Mutational analysis of a nanobody designed against an SMI1 / KNR4 family protein

The target was an SMI1 / KNR4 family (SUKH-1) protein from Actinomycetes.

Target sequence: MAARAAEYPGWRQLGWLPVAGDGFGNFYMLLIQGSLAGHVAFVEAISEPNEITYVAASNLWSFLRFLFEKELGAKGWPVDPTVVLAADPGLAHVPANPLPWTR

Starting nanobody, numbered sequentially: EVQLVESGGGLVQPGGSLRLSCAASGFTISSSYMSWVRQAPGKGLEWIGVIESNGRTFYNPSLKSLVTISRDNSKNTLYLQMNSLRAEDTATYYCARLLRLGGIYLFFIDAIWGQGTTVTVSS

Backbone model:
């Protein structure tokens, strides 16, 4: 059924550690391996459980800061490149395809 | 003092069912975002699901068919019903009160954990 793809979770093999969720079946993963190790990525686990939808932050600290700023009413994260890259310039090195403003 | 105490673990055969309990004290679970998390031997933490203050539940998609989270507000107790258990479900199971920040549930920050309750699925 719809949850079958995650029944054989490749997340450990992919080097993805779930650190947060939005409550709608989507997850934020700390990437532990590969060229984006240390980055935080968003995954739509129901529809595409083995693909990164976008990279949301270049490190866990930046991710938490974005969430804190959003709680205080800030706008722009994760989709406004002016806001995001000003706060997290490390994202400038991520290939354009997995960045949220190129989708 | 905020405290969560898990119970109900044990040995179960593959295909079996088990209900875990989480007794909360020092706060009201019906006003909180409560979660179940598990850790298999030698592995990291895996989020199972959350029950919101309004009673809505959300689940890790890989576990959705196997688990149901519920609560009894009069006993201030959270439950995890697990069915069709498999050897890979062997883990220590923890309940947690989650922090929600910027609309996102954080799995590892400001979580209150008990000692956990161990479930072993074995023939």
């Amino acid at each position: 059924m719809a949850a079958r793809a995650a029944e054989y979770p490749g997340w450990r093999q992919l080097g993805w550690l779930p650190v947060a969720g939005d409550g709608f079946g989507n997850f934020y993963m700390l990437l532990i391996q590969g060229s984006l190790a240390g980055h935080v990525a968003f995954v739509e686990a129901i529809s595409e459980p083995n693909e990164i939808t976008y990279v949301a932050a270049s490190n866990l600290w930046s991710f938490l800061r974005f969430l804190f700023e959003k709680e205080l009413g800030a706008k722009g994260w994760p989709v406004d490149p002016t806001v995001v890259l000003a706060a997290d310039p490390g994202l400038a090195h991520v290939p354009a395809n997995p960045l949220p403003w190129t989708r | 003092e905020v405290q969560l105490v898990e119970s109900g673990g044990g040995l179960v055969q593959p295909g079996g069912s088990l209900r875990l309990s989480c007794a909360a004290s020092g706060f009201t679970i019906s006003s909180s975002y409560m979660s179940w998390v598990r850790q298999a031997p030698g592995k990291g933490l895996e989020w199972i699901g959350v029950i919101e203050s309004n009673g809505r539940t959300f689940y890790n998609p890989s576990l959705k068919s196997l688990v149901t989270i519920s609560r009894d507000n009069s006993k201030n107790t959270l439950y995890l019903q697990m069915n069709s258990l498999r050897a890979e479900d062997t883990a220590t199971y923890y309940c947690a009160r989650l922090l929600r920040l910027g609309g996102i549930y954080l799995f590892f920050i400001d979580a209150i954990w008990g000692q956990g309750t161990t479930v072993t699925v074995s023939s």

All structures and binding effects were computed rather than measured and would need experimental confirmation.

1. Introduced into the binder, F58V and L101F lowered the predicted affinity. In the starting design, F58 of CDR2 lay against target loop residues G23 and F24, while L101 of CDR3 met target helix residues L67, F68 and E71. The variant could not be placed reliably. Valine may have been too short or phenylalanine too bulky, but the effects were not separated, and neither mutation was kept.

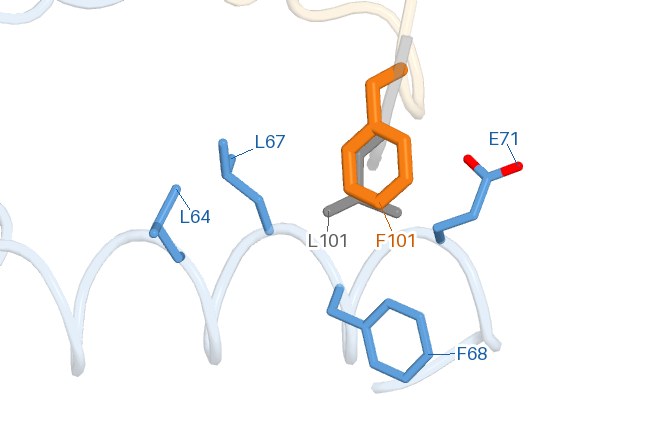
L101F beside target L64, L67, F68 and E71, with the old side chain in gray, the new one in orange and target residues in blue. Dashes in these pictures mark polar contacts in a single prediction; only those that persist from model to model count as bonds in the text.

2. In silico, the L106E variant's affinity declined relative to the starting design. The CDR3 leucine had contacted target helix residue L64, and no dependable binding mode emerged with glutamate. Burying a charge against this nonpolar surface was probably unfavorable, and leucine was retained.

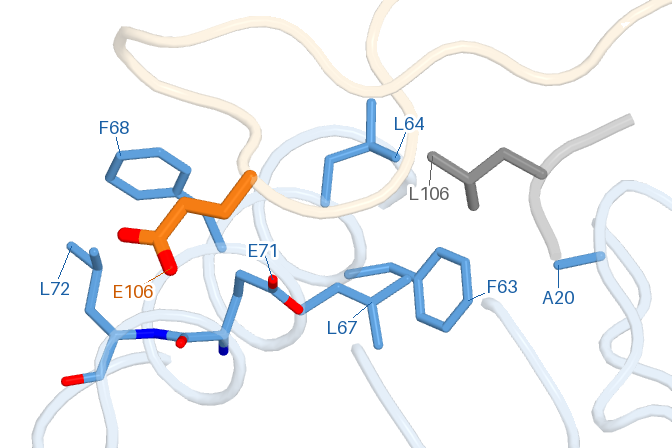
The L106E variant overlaid on the earlier pose, with target residues including F63, L64, L67 and F68.

3. The R56E mutation boosted predicted affinity for the target and was carried forward. Neither residue at this CDR2 position made a persistent target contact, although framework contacts appeared between binder Q39 and target Y8 and between binder W47 and target G21. The charge reversal may have acted indirectly, since local contacts did not explain the gain.

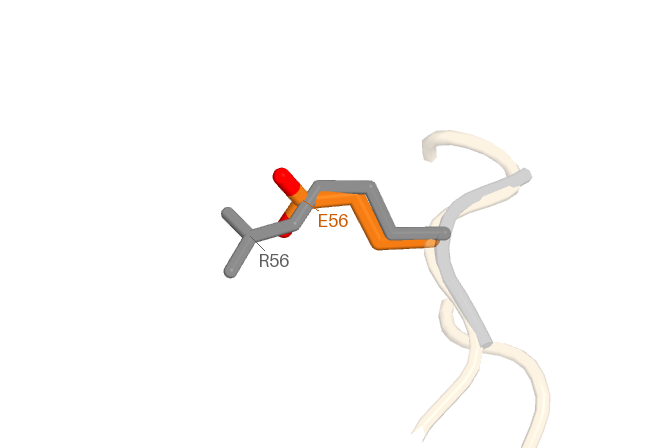
R56E, with the earlier binder overlaid on the new pose and no target residue near enough to be drawn.

4. Modelled binding after F108Y was reduced relative to the R56E design. F108, in CDR3, had bridged target strand residue V19 and helix residues L60 and L64, whereas tyrosine reached only V19. The binder shifted, and its framework residues Q39, L45 and W47 lost contact with target Y8, F27 and G21, respectively. The added hydroxyl seemed poorly suited to this hydrophobic site, and the mutation was dropped.

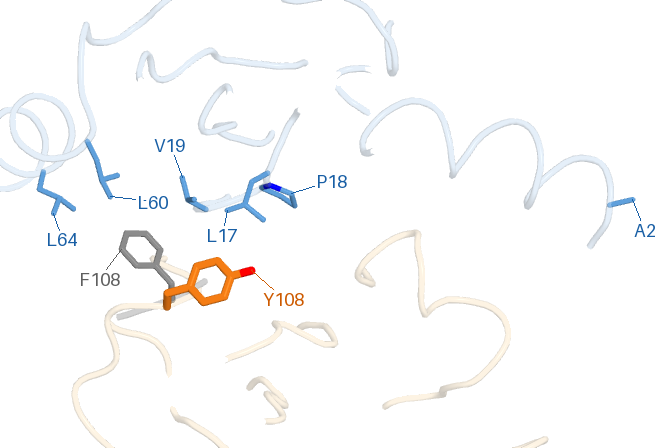
F108Y among target residues including P18, V19, L60 and L64.

5. Against the best design so far, Y105L with F108M was predicted to lose heavily on binding and was discarded. Binder Y105, in CDR3, had formed a main-chain hydrogen bond with target G21 and rested against D22 and G23 in the adjoining loop. The variant's position on the target was uncertain. Both mutations preserved hydrophobicity but removed a flat ring, suggesting that shape mattered at one or both sites.

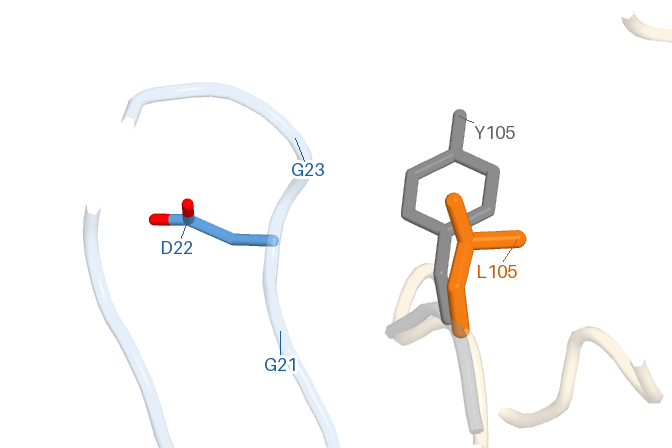
Y105L beside target G21, D22 and G23.

6. Put simply, Y105T with F108S was expected to make the binder stick far less tightly, and the pair was not kept. No reliable complex was obtained. These small polar residues probably could not cover the surfaces that the rings had occupied, namely target D22 and G23 for binder position 105 and target V19, L60 and L64 for position 108.

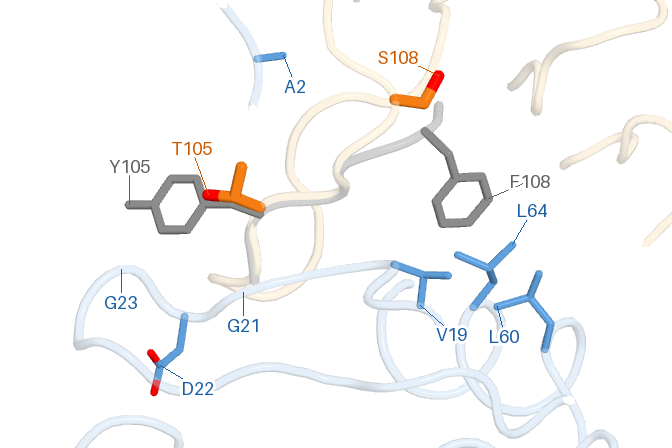
Y105T and F108S with target residues including V19, G21, D22, G23, L60 and L64.

7. Introduced alone, F108W severely compromised the computed affinity. Tryptophan stayed against target V19 and added a hydrogen bond to the backbone of target P18, but it no longer touched L60 or L64. As with tyrosine, the larger ring apparently could not span strand and helix, and the new bond did not compensate. The R56E design remained the best so far.

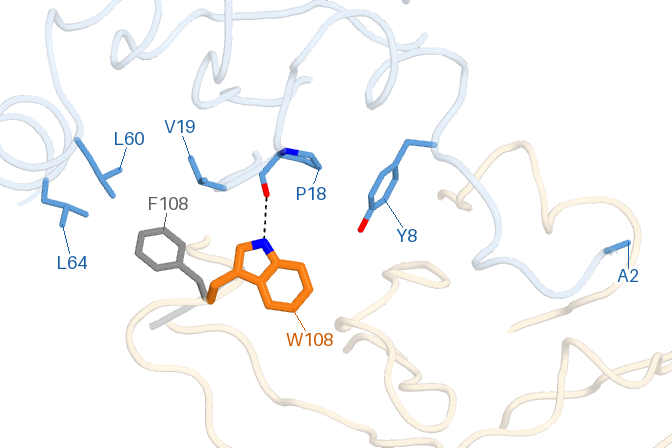
F108W with target residues including Y8, P18, V19, L60 and L64.

8. In silico, the affinity of the G103K, F107Y variant fell far below that of the best design so far. In CDR3, G103 had only grazed target D22 and E71. Binder F107 had nestled against target strand residues P18, V19, A20, G21 and F27, with a main-chain hydrogen bond to V19. The variant lacked a well-defined binding mode and was dropped. Loss of glycine's flexibility or burial of a hydroxyl could each have been responsible.

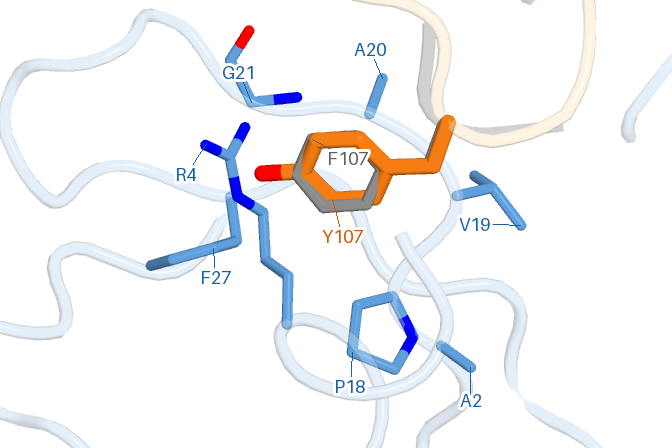
F107Y with target residues including P18, V19, A20, G21 and F27.

9. The Y105K and L106T mutations greatly compromised predicted affinity and were not retained. Lysine replaced the ring beside target D22 and G23, and threonine shortened the side chain that had reached target L64. The resulting contacts could not be assigned with confidence. Any attraction between lysine and the acidic D22 was apparently too weak to offset the other effects.

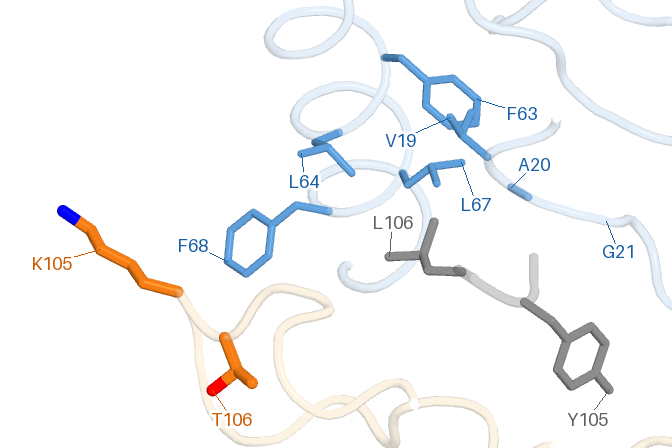
The Y105K, L106T variant overlaid on the earlier pose, with target residues including G21, F63, L64 and L67.

10. Computed binding after F58W was reduced. Binder F58 had touched target F24, whereas tryptophan met Y8 and F27 in a shifted complex. Binder Y33 gained contact with target G23, but framework residues Q39, L45 and W47 parted from target Y8, F27 and G21, respectively. The indole may have been too large to fit without moving the binder, and the mutation was set aside.

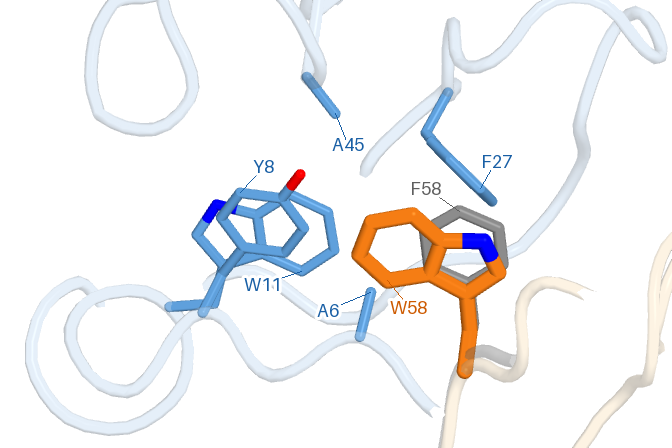
F58W, with the earlier binder overlaid on the new pose, near target residues including Y8, W11 and F27.

11. Against the best design so far, Y105F with F107W lost by a wide margin on predicted binding. Both positions remained aromatic, yet the variant could not be docked convincingly and was discarded. The original residues had paired their backbones with target G21 and V19. A bulkier ring at binder position 107 might have disturbed that pairing, although a role for the missing Y105 hydroxyl could not be excluded.

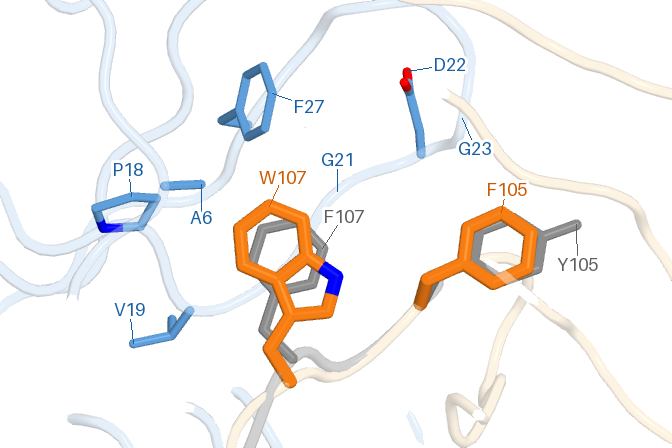
Y105F and F107W with target residues including P18, V19, G21, D22, G23 and F27.

12. In simple terms, I104Y with Y105N made the modelled binder hold the target far less tightly. I104, in CDR3, had fitted among target D22, Y28 and L67, but no trustworthy arrangement was found for the variant. Tyrosine may have crowded that site, or asparagine may have covered too little of the neighboring target loop. Neither mutation was kept.

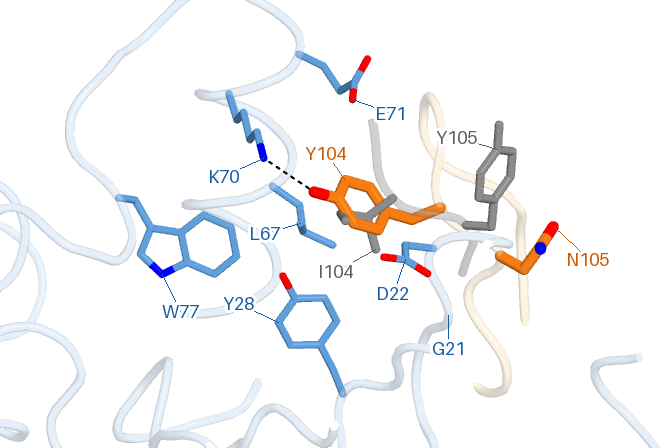
I104Y and Y105N with target residues including G21, D22, Y28 and L67.

13. Introduced together, S53D and R100K improved the predicted affinity and joined R56E in the best design so far. Neither binder position, 53 in CDR2 or 100 in CDR3, consistently touched the target before or after mutation, so contacts offered no explanation. Like R56E, S53D made the binder more negative, but its effect was not separated from that of the charge-conserving R100K.

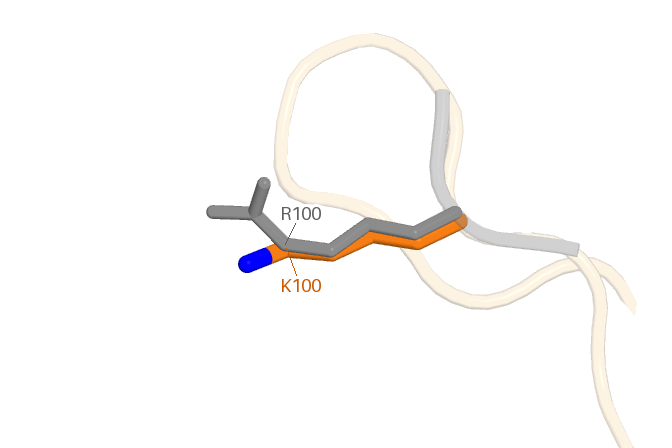
R100K, with no target residue near enough to be drawn.

14. In silico, the Y105H variant's affinity declined sharply relative to the updated design. The tyrosine had still been hydrogen-bonded through its backbone to target G21 and had contacted D22 and G23, whereas the histidine variant could not be positioned reliably. This single mutation suggested that a smaller, more polar ring was an inadequate partner for the target loop. Tyrosine was retained.

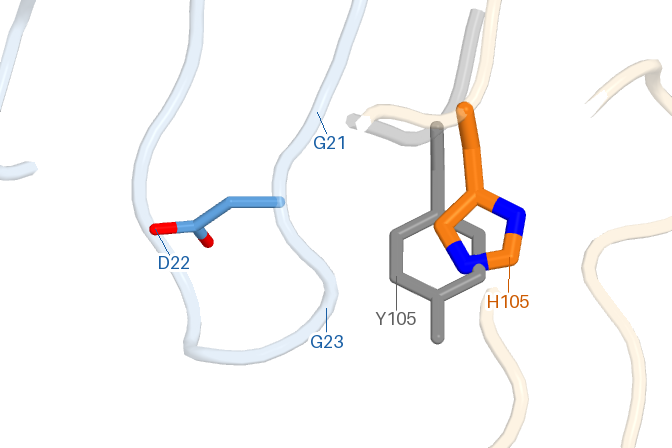
Y105H beside target G21, D22 and G23.

15. The T57I and F58M mutations boosted modelled affinity, and both were carried forward. Binder position 57 made no lasting target contact with either side chain. At position 58, phenylalanine had by this stage touched only target F24, whereas methionine reached both G23 and F24. Its flexible, unbranched chain may have followed the loop more closely, although an indirect contribution from I57 remained possible.

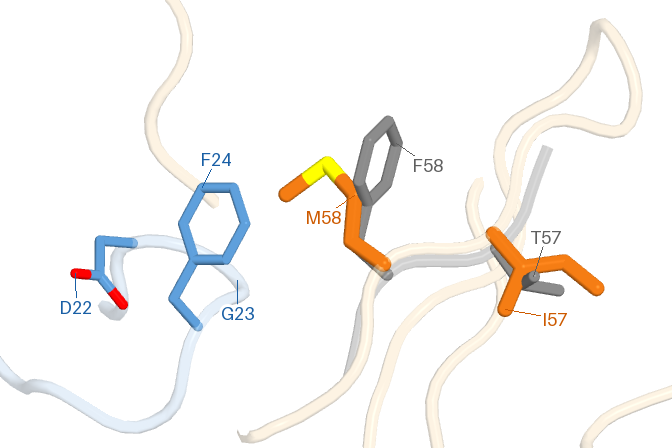
T57I and F58M with target D22, G23 and F24.

16. Against the best design so far, I104W with F108Y was predicted to lose heavily on binding and was not kept. Binder I104 had contacted target Y28 and L67, to which tryptophan added A20, G21, D22, N26, F27 and F42. Binder Y108 kept target V19, lost L60, and gained A5, L17 and a hydrogen bond to the P18 backbone. The binder shifted, separating its W47 from target G25 and F27 and its Y105 from target D22. The larger side chains seemed to gain contacts at the expense of the overall fit.

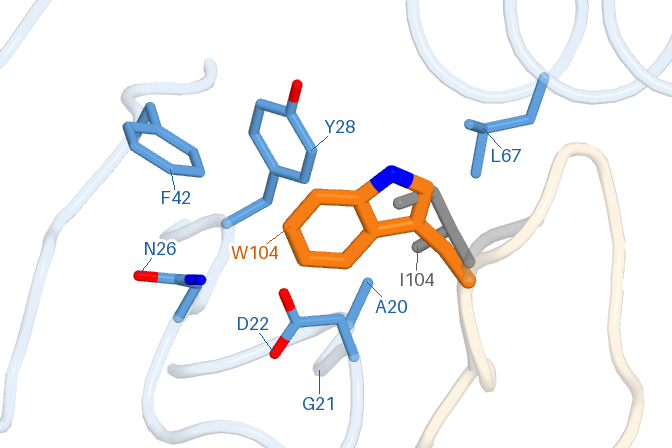
I104W with target residues including G21, D22, N26, Y28, F42 and L67.

The best design overall was variant 15, which carried S53D, R56E, T57I, F58M and R100K. Its predicted binding was far better than that of the starting nanobody, and its interface was modelled with confidence.

Final sequence: EVQLVESGGGLVQPGGSLRLSCAASGFTISSSYMSWVRQAPGKGLEWIGVIEDNGEIMYNPSLKSLVTISRDNSKNTLYLQMNSLRAEDTATYYCARLLKLGGIYLFFIDAIWGQGTTVTVSS

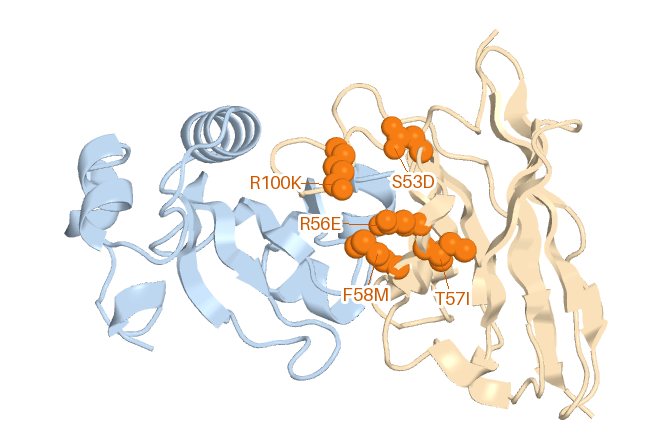
The whole final complex, with the target in pale blue, the binder in pale orange and side chains that differ from the start as orange spheres.

The predictions favored a binder with a largely hydrophobic CDR3 spanning the target's strand and helix surfaces. Binder Y105 and F107 supplied aromatic rings and main-chain hydrogen bonds to target G21 and V19, while the nonpolar ring of F108 joined target V19 to L60. Aliphatic binder residues L101, I104, L106 and I109 covered the target helix around L64, L67 and F68, and the backbone of binder G102 hydrogen-bonded to target K70 and E71. Single mutations supported tyrosine at 105, leucine at 106 and phenylalanine at 108, whereas the other CDR3 preferences rested on contacts or paired mutations.

Outside CDR3, the favored design placed framework L45 and W47 against target F27 and a flexible methionine at 58, introduced with I57, against target G23 and F24. Acidic residues at the noncontacting binder positions 53 and 56 accompanied predicted gains, although only R56E was tested alone. The predictions argued against a negative charge at 106, histidine at 105, larger rings at 58 or 108, and new contacts that came at the cost of displacing the framework from the target.